The starting design is an 86-residue minibinder that lays its first and fourth helices against a largely helical patch of an HTH cro/C1-type domain-containing protein from Pseudomonadota. All structures and binding outcomes here are computed, and none has been measured.

Target: MTAKSKFKSPAFEAIHSAASGLFSVDAIPQETMRNFDKACLNNVDDLQPIEIKALREKLNVSQPVFASYLNTSVSTVQKWESGVKRPSGLALKLLTVVRKHGLKVLV

Starting design: MTLHEAIELLVEIKQSDDPKRLARKAAAALIGFYPDYADEVRKALRYMVKGRYTKDPVLRQRRIGKGLYGLADVFTKHDEAEAAAQ

Modelled complex:
Amino acid sequence: MTAKSKFKSPAFEAIHSAASGLFSVDAIPQETMRNFDKACLNNVDDLQPIEIKALREKLNVSQPVFASYLNTSVSTVQKWESGVKRPSGLALKLLTVVRKHGLKVLV
Amino acid sequence: MTLHEAIELLVEIKQSDDPKRLARKAAAALIGFYPDYADEVRKALRYMVKGRYTKDPVLRQRRIGKGLYGLADVFTKHDEAEAAAQ
């Protein structure tokens, strides 16, 4: 049988490829490309380092403040944003919830 | 023409000498796969052509984005309709 696809469907695989090609020549901005990553991929639970940093910056908080909200260390947030460590388990769940609802859900 | 080949024509429109011909070709193929969404497909491809002719970089990015989002919306609606029919 064929290899498993990370995309929601062949159509989403194709539009993701087209979006990627257009992004590479500056025809669409990074925000649009990121939206197609989310729209086209089956597994959106994994947050990439750049997405974690973008989430924190959107929320307008420092790494220490972000770590405090997530009840984790500044070192852990730094490792997530650099790609040294990936959030998993409960930490990934908290980041997903914060992405959907903002920091207010944690207070 | 495969679905993947039809969608890849969108990238070629940006640099084509005849973007309207490519857009018509892509639209015809996509409507074959998504006949209930012909108007939405045509609208999306019109935005891709508008983008090819747009000199202002910000407006060009917006128009190309509208074309891509329009097609992604067709795919989403199609999949939702298929799931509801199951």

On binder helix 1, L3, H4, I7 and V11 cover the target's A11, A14, I15, A18 and L22, while E8 hydrogen-bonds to target S17 and K14 leans on target A27. On helix 4, Q61 and I64 hold the target's D26–P29 loop. L68, Y69, L71 and F75 meet a mostly nonpolar surface that includes target F12, I15 and F36. This is the first reference, and each design is made from, and compared with, the current reference.

The first design combines H4E, I7K and T76V, and predicted affinity decreases sharply. No reliable pose emerges. Placing charges against the target's nonpolar A14 and I15 is a plausible cause, though the mutations cannot be judged separately.

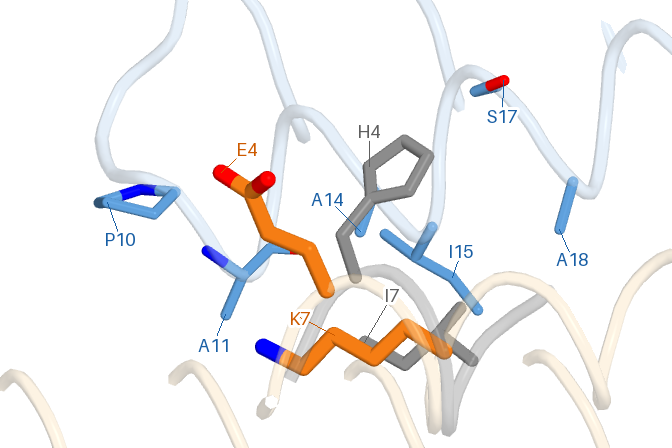
I7K and H4E overlaid on the earlier pose near target A14 and I15, with old side chains gray, new ones orange and target residues blue. The close-ups each come from a single predicted structure, whose polar contacts are dashed; the text goes by what most predictions agree on, which may be fewer bonds.

K14A comes out far ahead in the prediction and becomes the reference. The lysine's contact with target A27 goes, and the alanine only grazes target L22. Binder V11, I64 and L68 gain target G21, L22 and I15 respectively, while L71 loses target I15. Removing a long, charged side chain may let the neighboring nonpolar residues settle closer.

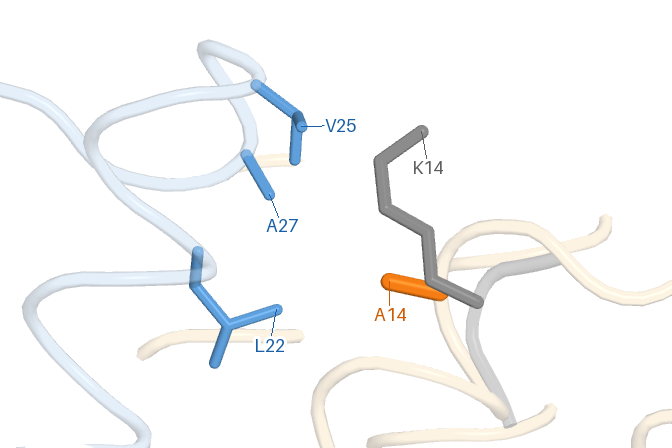
K14A beside target L22, V25 and A27.

With Y69L, computed binding goes down steeply. The tyrosine lies against target T32, N35 and F36 and hydrogen-bonds to N35. Leucine has neither the ring nor the hydroxyl, which may be why this design has no dependable placement.

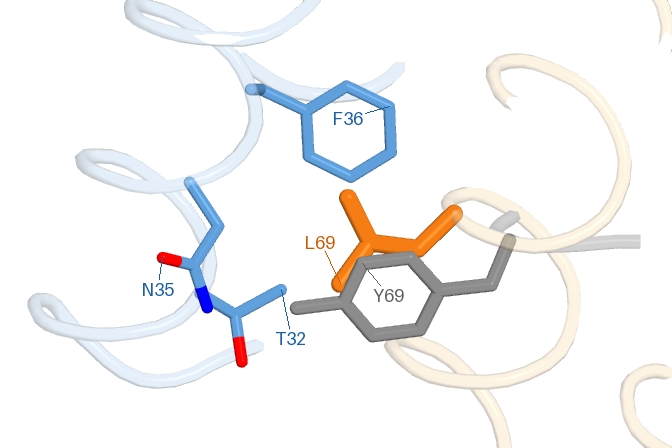
Y69L with target T32, N35 and F36.

M48L is predicted to destabilize the complex. The methionine, on binder helix 3, just brushes target L22, and leucine keeps no consistent contact. Its shorter reach may matter, although so faint a contact explains little.

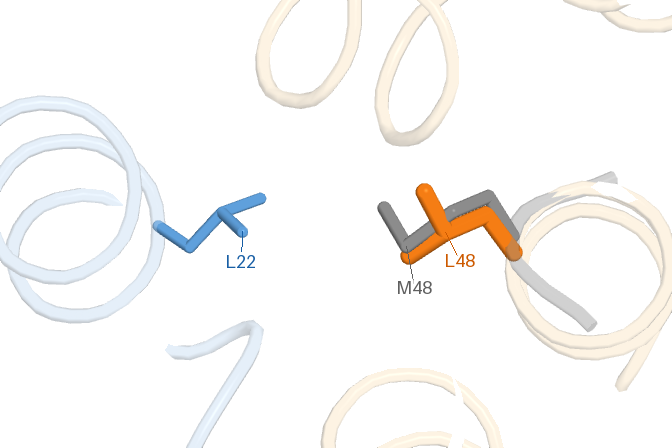
M48L near target L22.

I64F leaves predicted affinity about level. Isoleucine touches target L22, A27 and I28, whereas phenylalanine keeps only A27. Gains elsewhere, including binder M48 on target L22 and binder L71 on target I15, may compensate. The reference keeps I64.

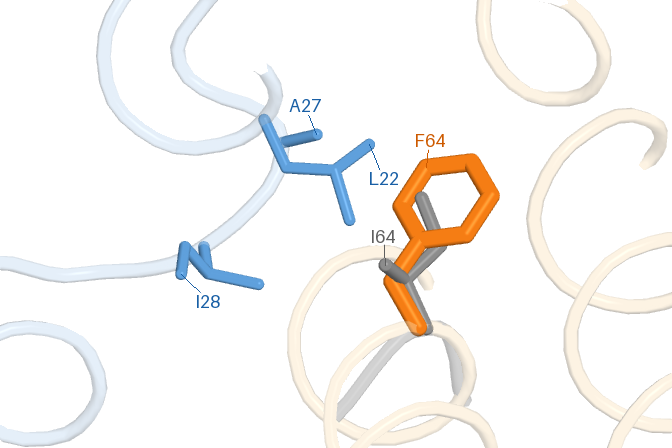
I64F with target L22, A27 and I28.

Together, H4M, Q61A and L68I come out far behind in the prediction. The pose is uncertain. Alanine cannot make Q61's hydrogen bond to the target D26 backbone, and isoleucine branches differently from L68, which nestles among target I15, A19, L22, I28 and F36. Either could be costly, as could the change opposite target A14.

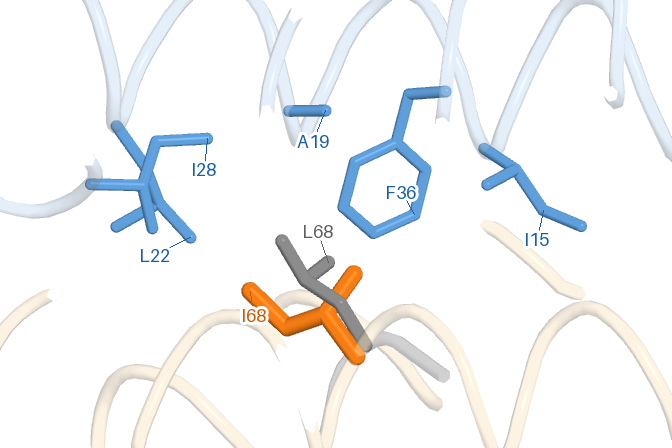
L68I among target I15, A19, L22, I28 and F36.

Computed binding is essentially unchanged by H4Y. Tyrosine retains the contact with target A14 and adds a hydrogen bond to target S17. That bond may merely replace one to water, and the mutation is not carried forward.

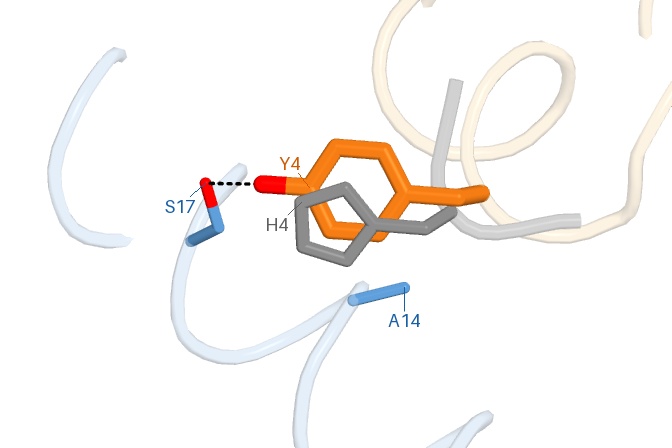
H4Y beside target A14 and S17.

At the same position, H4I is predicted to destabilize the complex severely. Isoleucine still meets target A14, but binder E8 loses its hydrogen bond to target S17. A flat ring with a polar group, as in histidine or tyrosine, may suit this neighboring bond better than a branched hydrocarbon.

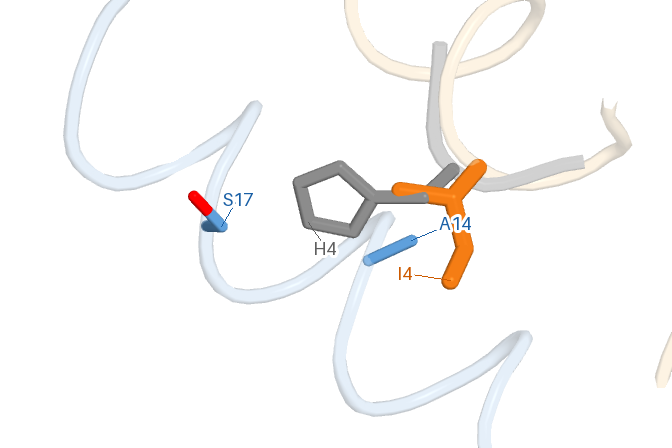
H4I beside target A14 and S17.

L3R brings a large decrease in predicted affinity. Leucine rests on target A11, and the arginine design finds no convincing pose. The target's methyl side chain offers a charge no partner, which probably makes arginine expensive to bury.

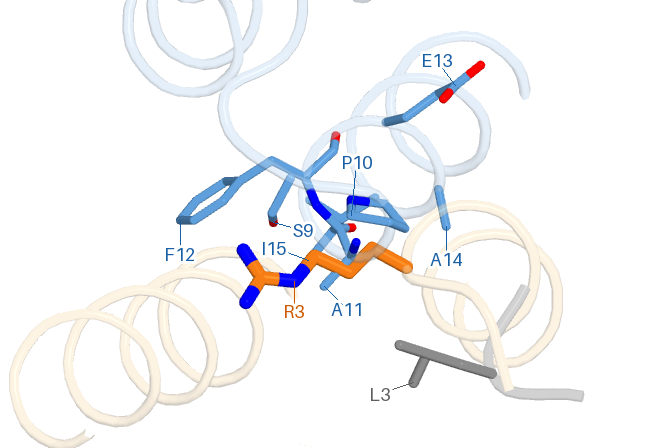
L3R overlaid on the earlier pose, along target S9 through I15.

Q61F sends computed binding far down. Glutamine hydrogen-bonds to the backbone of target D26 while lying along A27, I28 and P29. Phenylalanine is bulkier and cannot form that bond, a likely reason the binder can no longer be placed reliably.

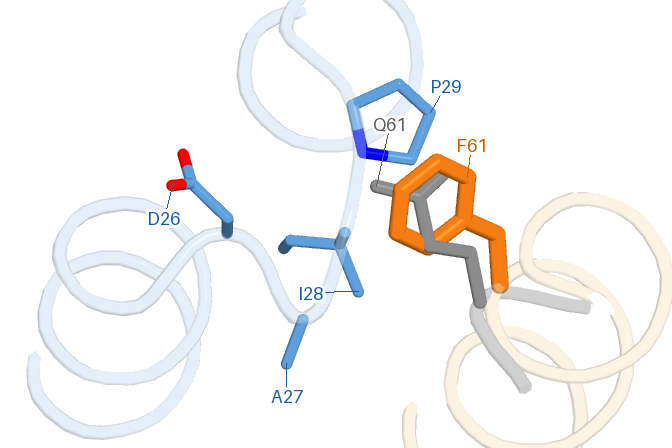
Q61F at target D26, A27, I28 and P29.

The V11F design comes out roughly even in the prediction. Valine touches target A18 and G21; phenylalanine shifts to G21 and L22, and binder I7 picks up target A11. There seems to be room for a larger nonpolar group but no reward, so V11 stays.

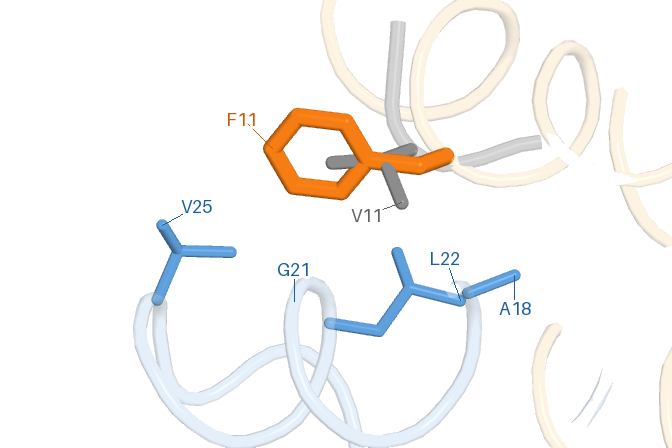
V11F with target A18, G21, L22 and V25.

With F75I, predicted affinity increases, and this design becomes the reference. Isoleucine covers the same target residues as the ring: A11, F12 and I15. Binder M48 gains target L22 and L71 regains target I15, while I64 and L68 lose target I28 and A72 eases off target F36. The smaller side chain may let helix 4 reseat more comfortably.

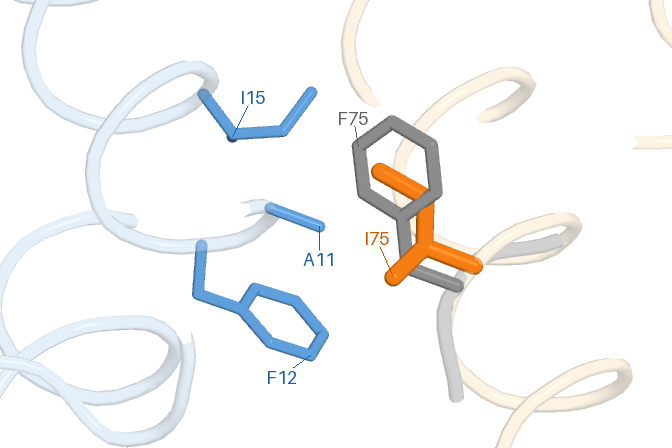
F75I against target A11, F12 and I15.

Combining V11S, Q61H and I75F is predicted to destabilize the complex greatly. Histidine preserves glutamine's loop contacts, including the backbone bond, while serine keeps target A18 but loses G21. Binder M48 and I64 both leave target L22. Undoing F75I probably contributes, but the shares of the polar serine and the histidine are unknown.

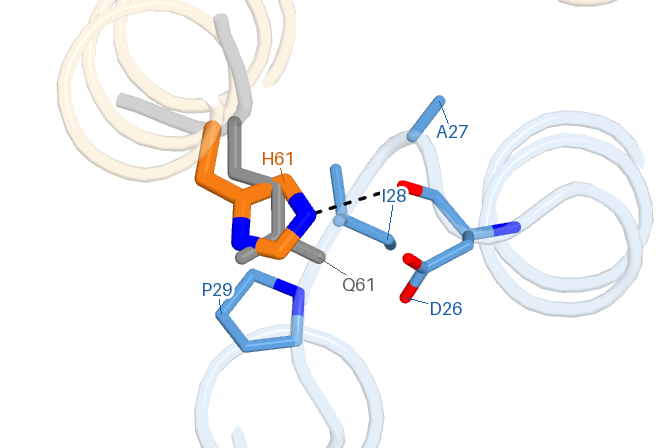
Q61H at target D26, A27, I28 and P29.

I75K falls far behind in the prediction. No trustworthy pose remains, presumably because lysine puts a charge where isoleucine sits among the target's nonpolar A11, F12 and I15.

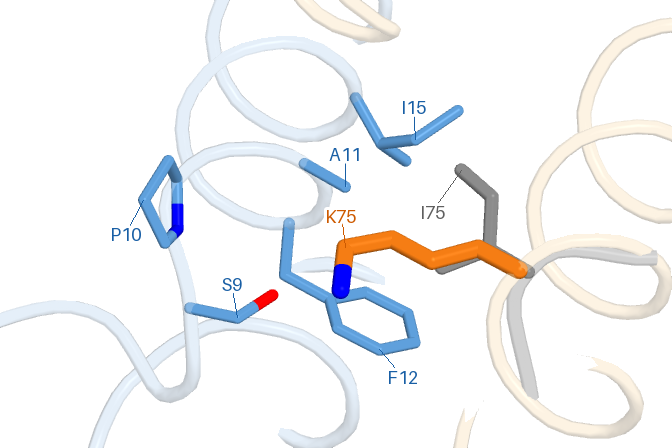
I75K overlaid on the earlier pose near target A11, F12 and I15.

For L68D, predicted affinity decreases drastically. In the reference, leucine contacts target A19, L22 and F36 at the center of the interface. Aspartate would shorten that reach and bury a charge, which fits the lack of a well-defined complex.

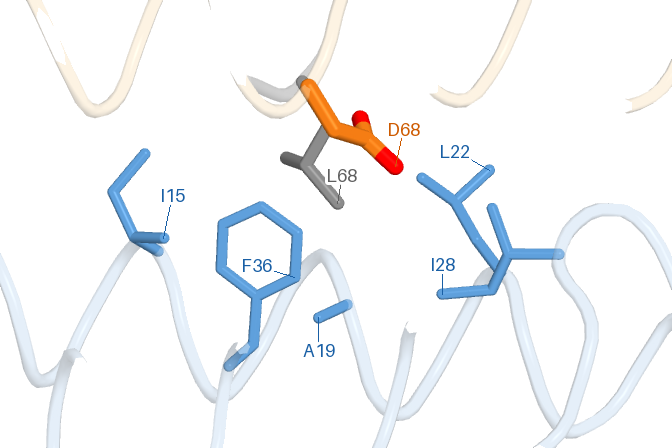
L68D overlaid on the earlier pose among target I15, A19, L22, I28 and F36.

E8Q, A72L and D79E together are predicted to stabilize the complex, and all three enter the reference. Q8 keeps the hydrogen bond to target S17, adds one to the target A14 backbone and touches A18. L72 reaches target F12, F36 and A39, where alanine makes only glancing contact. E79, longer than aspartate, hydrogen-bonds to target S9 and rests on F12. Binder L68 also recovers target I28, while L71 loses target I15. Each mutation adds contacts, so none can take the credit alone.

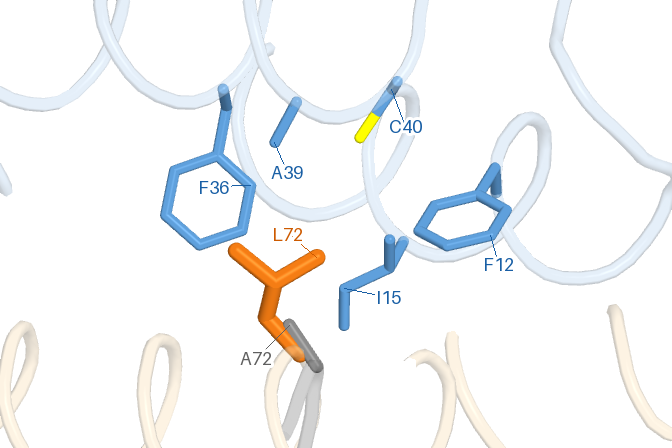
A72L with target F12, I15, F36, A39 and C40.

With M48E, L72H and E79Y, computed binding goes down. E48 loses methionine's contact with target L22, and Y79 stays against target S9 and F12 without the hydrogen bond. H72 keeps leucine's partners and adds target I15, but a polar ring may suit that nonpolar pocket less well. Any of these could account for the decline.

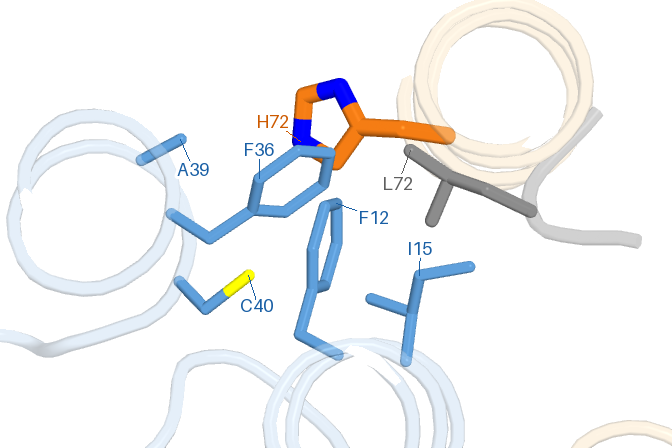
L72H with target F12, I15, F36, A39 and C40.

The design carrying Y47Q, I64Y and E79D comes out far behind in the prediction. Binder position 47 has no lasting target contact either way. Y64 keeps target A27 but loses L22, D79 loses the bond to target S9 and scarcely reaches F12, and binder L68 loses target I15. Since a ring at 64 is tolerated in I64F, the added hydroxyl or the shortened acid may matter more, though neither is isolated.

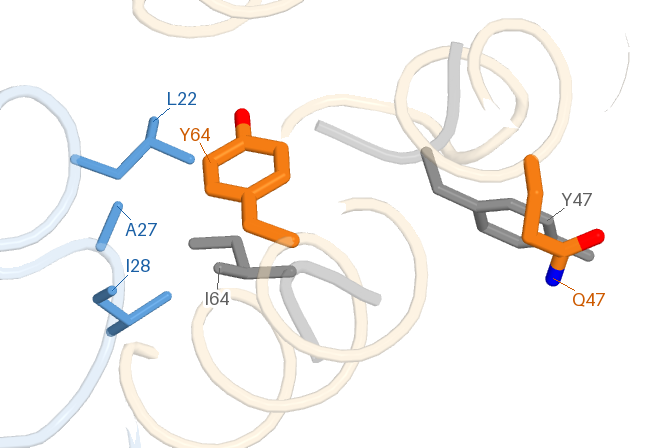
I64Y and Y47Q, with the old binder overlaid on the new pose and target L22, A27 and I28 shown.

Y34E decreases predicted affinity. The tyrosine, in a binder loop, skims target A11, and glutamate makes no persistent contact. Binder Q8 loses its bond to the target A14 backbone while L10 gains target A18, suggesting an indirect effect on how helix 1 sits.

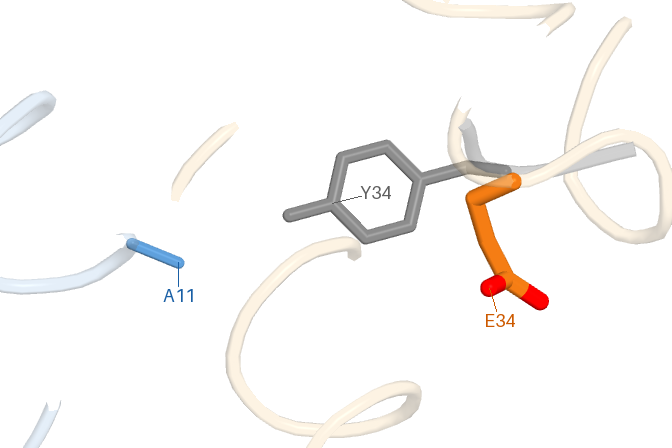
Y34E near target A11.

The best design overall carries E8Q, K14A, A72L, F75I and D79E. It comes out far ahead of the start in the prediction, with a confidently modelled interface.

Final design: MTLHEAIQLLVEIAQSDDPKRLARKAAAALIGFYPDYADEVRKALRYMVKGRYTKDPVLRQRRIGKGLYGLLDVITKHEEAEAAAQ

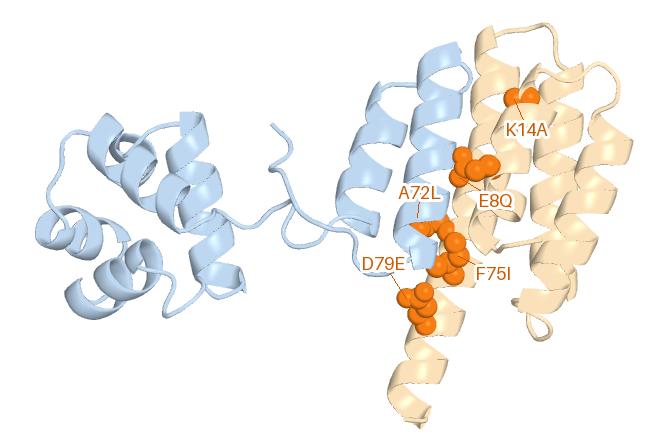
The final complex, with the target pale blue, the binder pale orange and side chains that differ from the start as orange spheres.

Against this target, the predictions favor a nonpolar core with hydrogen bonds around its rim. Binder L3, I7, V11, I64, L68, L72 and I75 cover the surface built around target A11, F12, I15, A18, L22 and F36, with M48 reaching in from helix 3. Isoleucine is preferred to phenylalanine at binder position 75, and alanine to lysine at 14. Phenylalanine is tolerated at 11 and 64 without benefit.

At the rim, the favored design pairs binder Q8 with target S17 and the A14 backbone, Q61 with the target D26 backbone, Y69 with target N35, and E79 with target S9. Binder position 4 accepts histidine or tyrosine. The predictions argue against charges in the core, most clearly at binder positions 3, 68 and 75, against purely nonpolar replacements for H4, Q61 or Y69, and against treating the peripheral Y34 and M48 as free to change.